Interviewer: The target is a carrier domain-containing protein from Thalassobaculum, and the binder is a small designed protein of 64 residues.
Target sequence: MSAERFETVCAVVAETLDVDRAEIDADTCSATLPLWDSLAHLMIINAVEKRFDIVLPRRDAYTVRNVGELAGLVDRQLATGA
Starting binder sequence: SLEELLKELLDAAAAVSRAIRFIERRGGGDEEILRALERMRPGLKVAVRAVIREMEEEEEEENN

A model of the two together, with the target as the first chain:
């Protein structure tokens, strides 16, 4: 996974949650950011799909545990979608 | 489709979130506007959950 792709995912998460980019890292999740509720989670998935012009598998997207897992899912979709 | 409806609702949720962020960055003083925008989020959450529930029900019916 490229550092550029990971950074883009983090930026999308930060924008969606309206938090400082510095608050987002690979371990960020609903337990570390109360703003990351169930609606925010879906908004993040939607925003990521739009940014990368991809469709994430719904079951996988709904069950990612943190930003790192989300970025991994994005990377896999981009790599295998070719 | 229900997928299209879901995306429209999530876009609406994002727009509400951006509007809230905009008001907060003004440094406050628009409490009534902020409260009105914040009250929209619970409704959007309910609508989003309902659409997802319906999508899941359609998937189950197709598998039966």
């Amino acid at each position: 996974m490229s550092a550029e792709r990971f950074e883009t995912v983090c930026a999308v998460v930060a924008e969606t949650l309206d938090v400082d980019r510095a608050e987002i890292d690979a371990d960020t999740c609903s337990a570390t950011l109360p703003l990351w509720d169930s609606l925010a989670h879906l908004m993040i998935i939607n925003a990521v799909e739009k940014r990368f012009d991809i469709v994430l598998p719904r079951r996988d997207a709904y069950t990612v545990r943190n930003v790192g897992e989300l970025a991994g899912l994005v990377d896999r979709q981009l790599a295998t979608g070719a | 489709s229900l997928e299209e409806l879901l995306k429209e609702l999530l876009d609406a949720a994002a727009a509400v979130s951006r509007a809230i962020r905009f008001i907060e960055r003004r440094g406050g003083g628009d409490e009534e506007i902020l409260r009105a925008l914040e009250r929209m989020r619970p409704g959007l959450k309910v609508a989003v959950r309902a659409v997802i529930r319906e999508m899941e029900e359609e998937e189950e019916e197709e598998n039966n």
Both the structures and the binding verdicts discussed here are computed predictions, not laboratory measurements.

Interviewer: The first edit is A13N. What does it do?

Designer: It is predicted to be severely damaging, so the parent sequence stays as it is. Ala13 sits on the binder's first helix and packs against the target's Leu39 and Met43. With asparagine there, the prediction no longer settles on a reliable way for the two proteins to dock. Asparagine is both bulkier and more polar than alanine, and either property could be at fault beside two greasy residues.

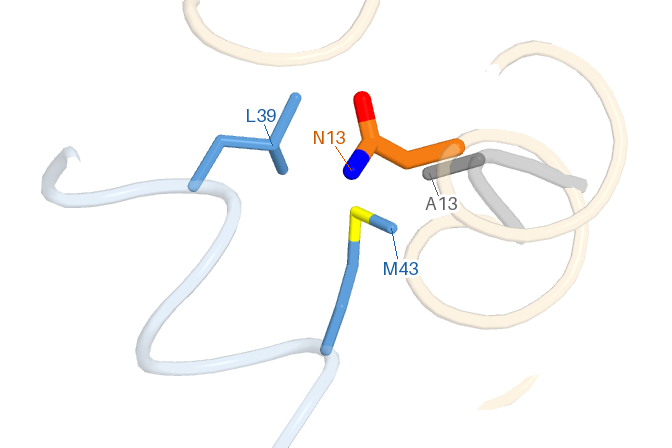
A13N beside the target's Leu39 and Met43, with the variant laid onto the parent's pose: old side chain gray, new one orange, target residues blue. In every panel, a dashed line is a polar contact in that particular model; the description keeps to bonds found in a majority of the models.

Interviewer: Next is K7S, also on the first helix.

Designer: This mutant comes out ahead in the prediction, and K7S is carried forward. Lys7 makes only slight contact with the target's Asn46. Ser7 hydrogen-bonds to both Asn46 and Lys50 of the target. A likely reason is that serine is polar without adding a positive charge near the target's own lysine. There is a cost elsewhere: the binder's Lys45 and Val48 no longer pack against the target's Leu39.

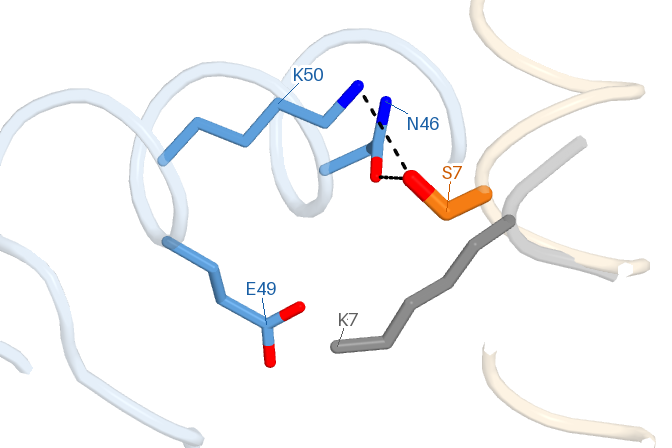
K7S near the target's Asn46, Glu49 and Lys50.

Interviewer: On the second helix, R41F swaps a charged side chain for an aromatic one.

Designer: The modelled interaction gets weaker, and Arg41 is kept. In the parent, Arg41 forms a salt bridge with the target's Asp37. Phe41 packs on the target's Leu39 instead, but an uncharged ring cannot pair with an aspartate, which probably matters here. The surroundings shift too. Glu3 gains a salt bridge with the target's Arg58, and Lys45 and Val48 pack on Leu39, while Ala13 loses its packing there. Lys45 also loses a hydrogen bond to Ser38, and Ile52 its packing on Tyr62.

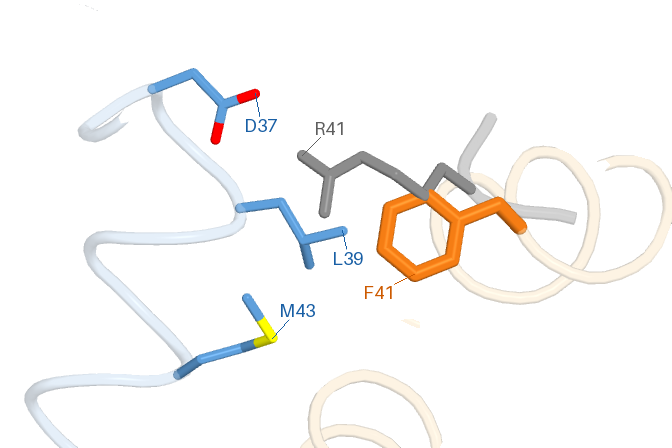
R41F near the target's Asp37, Leu39 and Met43.

Interviewer: D11E keeps the negative charge but lengthens the side chain. How does it fare?

Designer: It is predicted to be tolerated, with no real change, so the parent sequence keeps Asp11. That first-helix residue hydrogen-bonds to the target's Asn46 and forms a salt bridge with its Lys50. Glu11 keeps the salt bridge and packs along Lys50, but the hydrogen bond to Asn46 is gone. The shared negative charge opposite a lysine may be what lets either residue serve.

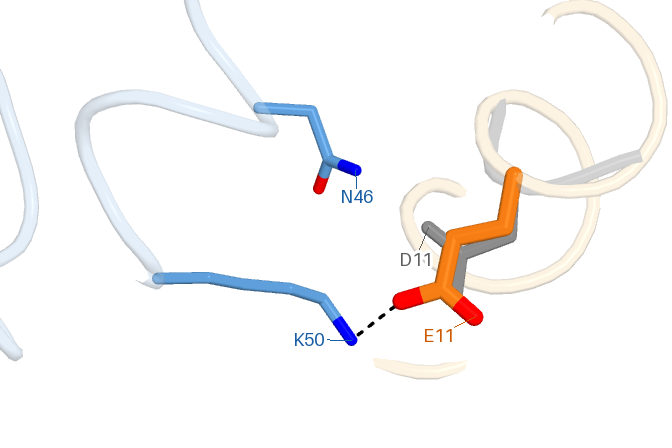
D11E near the target's Asn46 and Lys50.

Interviewer: What about M55I, on the second helix?

Designer: It outperforms the parent in silico and joins it. The contacts offer little explanation: Met55 only grazes the target's Arg58, and so does Ile55. Both side chains are nonpolar, and nothing else at the interface visibly changes. The gain is best recorded as unexplained.

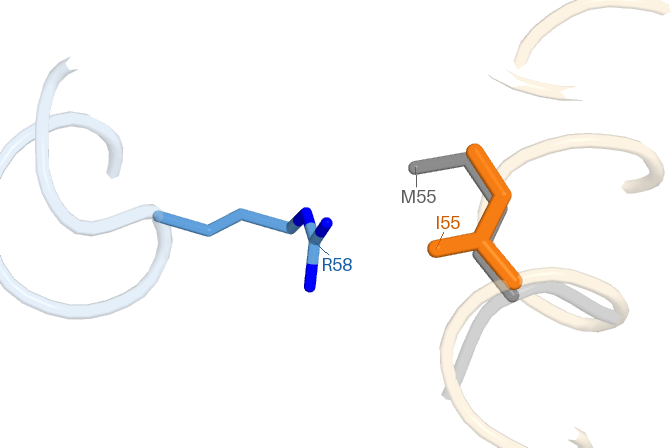
M55I near the target's Arg58.

Interviewer: E62A removes a charge near the end of the second helix.

Designer: The prediction barely registers it: the mutant ranks level with the parent, which keeps Glu62. Neither the glutamate nor the alanine has a steady contact with the target, so a neutral result is unsurprising.

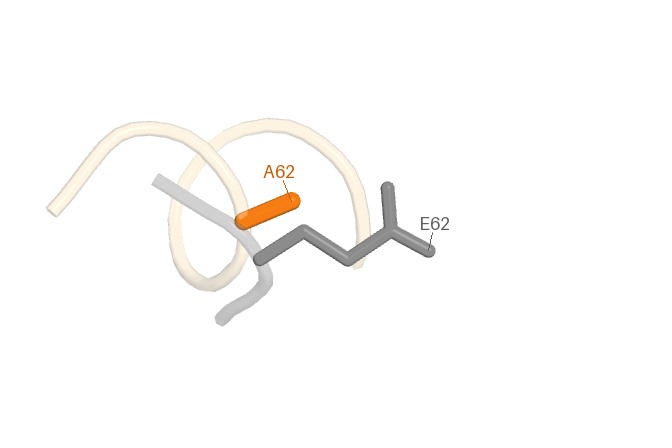
E62A, with no target residue close enough to be drawn.

Interviewer: Back on the first helix, S17G strips a side chain down to nothing.

Designer: That is expected to reduce affinity, and Ser17 stays. Serine touches the target's Met43 lightly; glycine, lacking a side chain, has no steady contact at all. Lys45, on the other helix, also loses its hydrogen bond to the target's Ser38. The direct loss is small, so the contacts explain the result only in part.

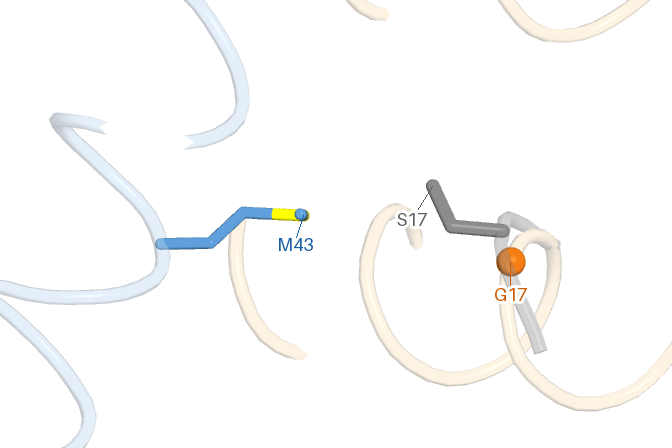
S17G near the target's Met43.

Interviewer: And S17I, which goes the other way and adds bulk at the same position?

Designer: It falls far behind in the prediction, so serine remains. Ile17 actually packs on the target's Met43, more closely than Ser17 does. Yet Lys45 loses its hydrogen bond to Ser38, and Ile52 stops packing on the target's Tyr62. Perhaps the larger side chain fits only at the expense of its neighbors. Taken with S17G, this suggests a small side chain is wanted, but not a missing one.

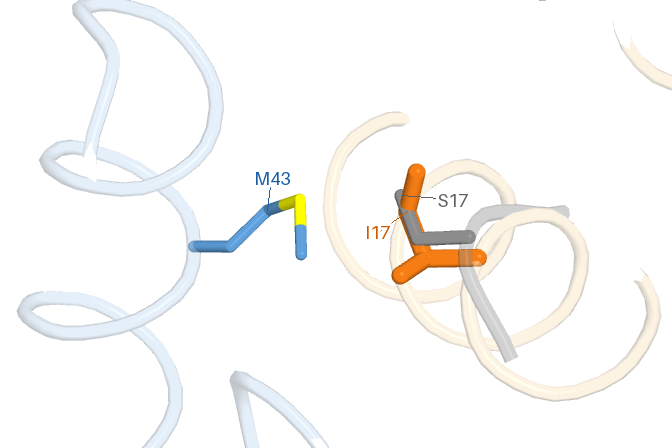
S17I near the target's Met43.

Interviewer: A13V returns to position 13, this time with a nonpolar side chain.

Designer: Again the prediction is strongly unfavorable, and Ala13 is retained. The parent's alanine packs on the target's Leu39 and Met43; with valine, no dependable docking arrangement emerges. Valine is as greasy as its surroundings, so polarity cannot be the whole story at this position. Size is the feature valine and asparagine share, which hints that there is little room beyond alanine.

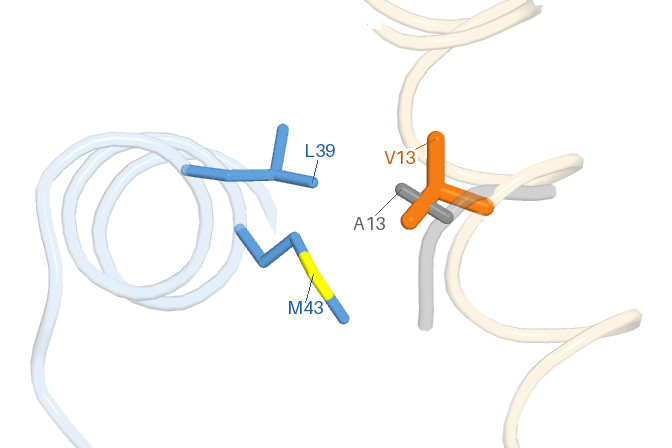
A13V near the target's Leu39 and Met43.

Interviewer: E59L puts a greasy residue on the second helix in place of a charged one.

Designer: The mutant underperforms in silico, and Glu59 stays in the parent. Glu59 holds a salt bridge with the target's Arg58. Leu59 has no charge to offer that arginine and makes no steady contact of its own, so the lost pairing is the likely cause.

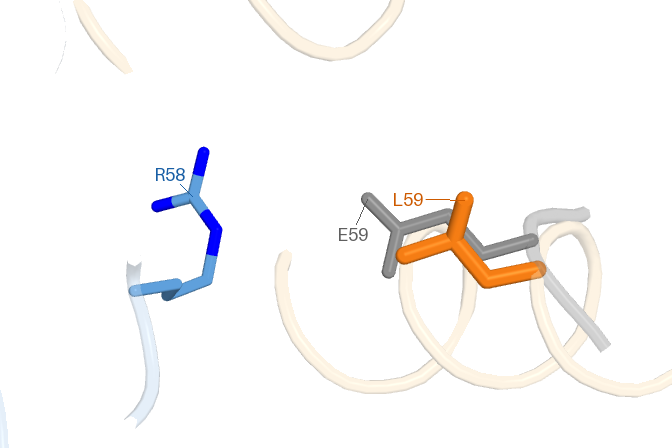
E59L near the target's Arg58.

Interviewer: V48L looks like a modest change between two nonpolar residues.

Designer: It is nevertheless predicted to be badly damaging, and Val48 is kept. On the second helix, Val48 lies lightly against the target's Leu39 and Leu42. With leucine, the model loses any trustworthy placement of the binder. Since greasiness is preserved, the added size is the natural suspect, though with no reliable pose to inspect, that stays a guess.

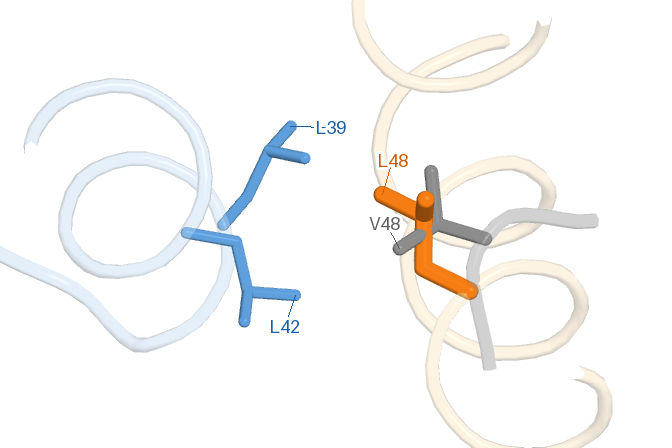
V48L near the target's Leu39 and Leu42.

Interviewer: Now a double edit on the second helix: I52E + E56D.

Designer: Together they leave the modelled interaction much weaker, and neither is adopted. On paper the local contacts look good. Ile52 packs on the target's Leu42 and Tyr62; Glu52 still does, and adds a hydrogen bond to Tyr62. Glu56 only brushes the target's Arg58, whereas Asp56 forms a salt bridge with it. Elsewhere, the binder's Arg25 loses its hydrogen bond to the backbone of the target's Asp18. Placing a charge among nonpolar contacts at position 52 may be costly, but the two edits cannot be separated.

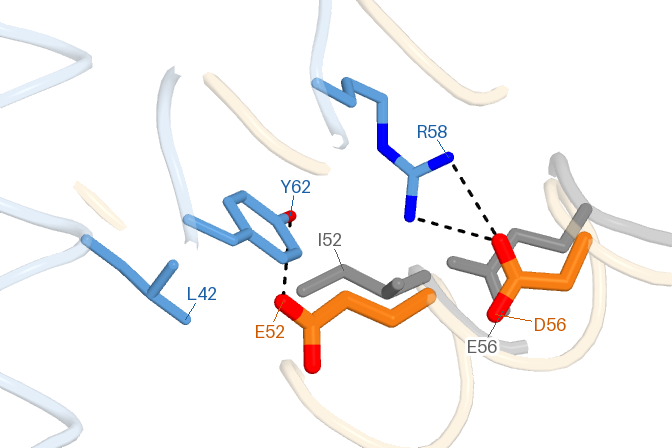
I52E + E56D near the target's Leu42, Arg58 and Tyr62.

Interviewer: Another pair, one on each helix: S7A + E59D.

Designer: The pair ranks far behind the parent, which keeps Ser7 and Glu59. Ser7 hydrogen-bonds to the target's Asn46 and Lys50, while Ala7, with no polar group, only skims Asn46. Glu59 has its salt bridge with the target's Arg58; Asp59, equally charged but shorter, has no steady contact. Arg25 again loses its hydrogen bond to the backbone of Asp18. Both losses could contribute, and the blame cannot be divided, although E59L shows that losing the Arg58 salt bridge can accompany a weaker prediction by itself.

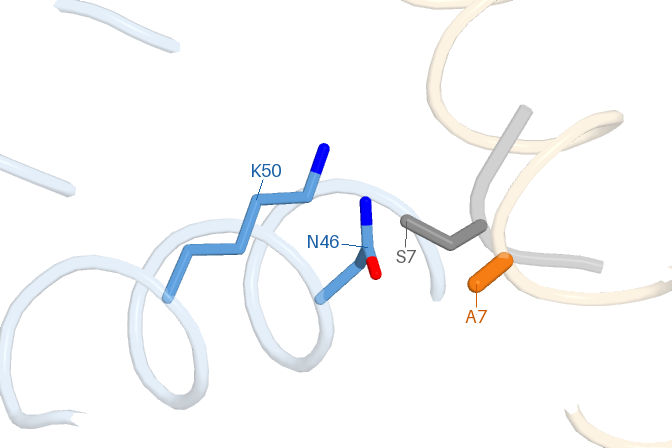
S7A, from the S7A + E59D mutant, near the target's Asn46 and Lys50.

Interviewer: K45A trims a long, charged side chain on the second helix.

Designer: It is predicted to be advantageous and becomes part of the parent sequence. Lys45 hydrogen-bonds to the target's Ser38. Ala45 gives that up and packs on the target's Leu39 instead, while the binder's Arg21 now packs on Leu35. A small nonpolar side chain plausibly suits Leu39 better than a charged one.

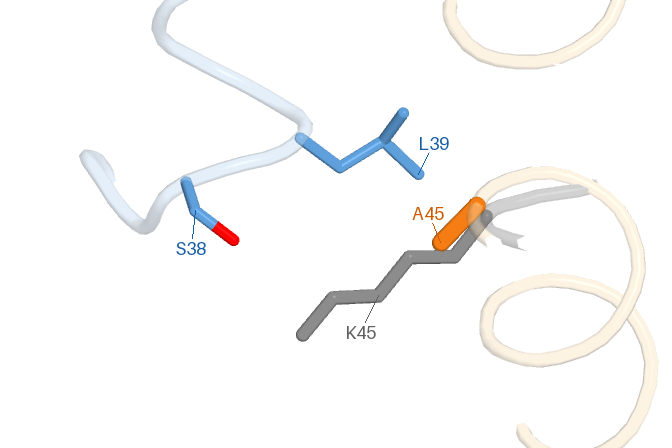
K45A near the target's Ser38 and Leu39.

Interviewer: Then R18K + D30S, one on the first helix and one in the loop.

Designer: This pair is expected to enhance affinity, and both edits are carried forward. Arg18 makes slight contact with the target's Asp18; Lys18 makes similarly light contact with Glu15, Thr16 and Asp18. Its positive charge still suits that acidic patch. Position 30 has no steady contact before or after. The contacts do not really account for the gain, and neither edit can claim it alone.

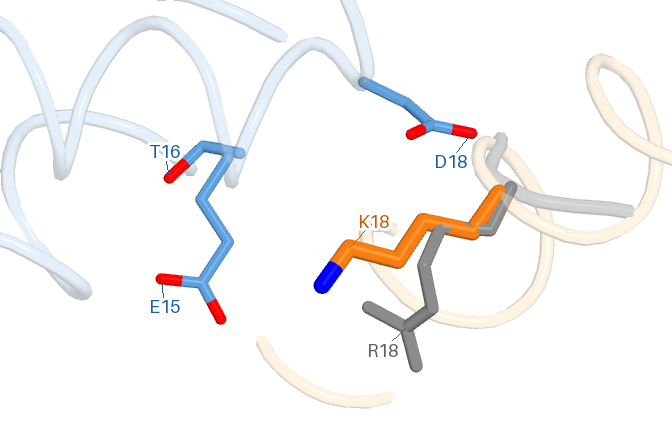
R18K, from the R18K + D30S mutant, near the target's Glu15, Thr16 and Asp18.

Interviewer: And A14T, on the first helix?

Designer: The mutant moves ahead of its parent in the prediction, so threonine is adopted. Ala14 lightly touches the target's Met43; Thr14 touches Met43 and Thr16, still lightly. The clearer change is next door, where Lys18 now hydrogen-bonds to the backbone of the target's Glu15 and packs on Thr16. Against that, Glu3 loses its salt bridge with Arg58. Perhaps threonine's extra size and polarity suit this edge, but the link to Lys18 is an inference.

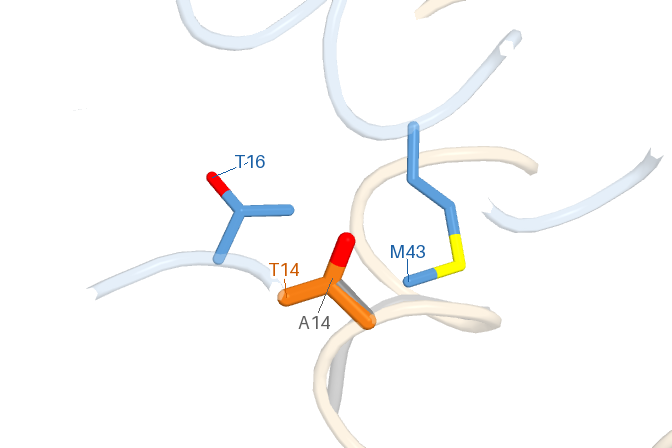
A14T near the target's Thr16 and Met43.

Interviewer: Which design stands at the end?

Designer: The A14T mutant is the overall best, carrying K7S, A14T, R18K, D30S, K45A and M55I. It is predicted to bind far better than the starting sequence, with a confidently modelled interface.
Final binder sequence: SLEELLSELLDAATAVSKAIRFIERRGGGSEEILRALERMRPGLAVAVRAVIREIEEEEEEENN

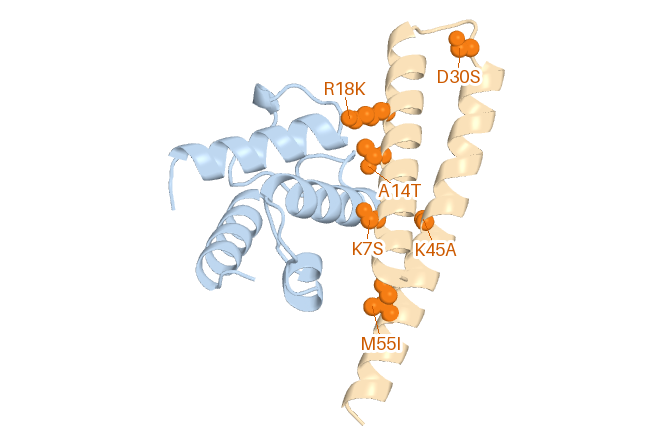
The whole final complex, target pale blue and binder pale orange, with the side chains that differ from the start shown as orange spheres.

Interviewer: So what does this target want from a binder?

Designer: The predictions favor a compact greasy center ringed by matched charges. Around the target's Leu39 and Met43, they favor small side chains: alanine at 13 and 45, serine at 17, and valine rather than leucine at 48. Extra bulk at 13, 17 or 48 is what to avoid. Ile52 packs on Tyr62 and is best left nonpolar, though the evidence against glutamate there comes from a double edit.

Around that center, charge should answer charge. Arg41 faces the target's Asp37, and Glu59 faces Arg58; uncharged replacements at either position rank worse. An acidic residue at 11 suits Lys50, with aspartate and glutamate about equal. Ser7 is favored over lysine beside Asn46 and Lys50; alanine there is doubtful, having been tried only alongside E59D. Near the target's Glu15 and Asp18, the final model uses Lys18, Arg21 and Arg25, although the last two were never varied. Threonine at 14 and isoleucine at 55 are also favored, for reasons the contacts leave largely open.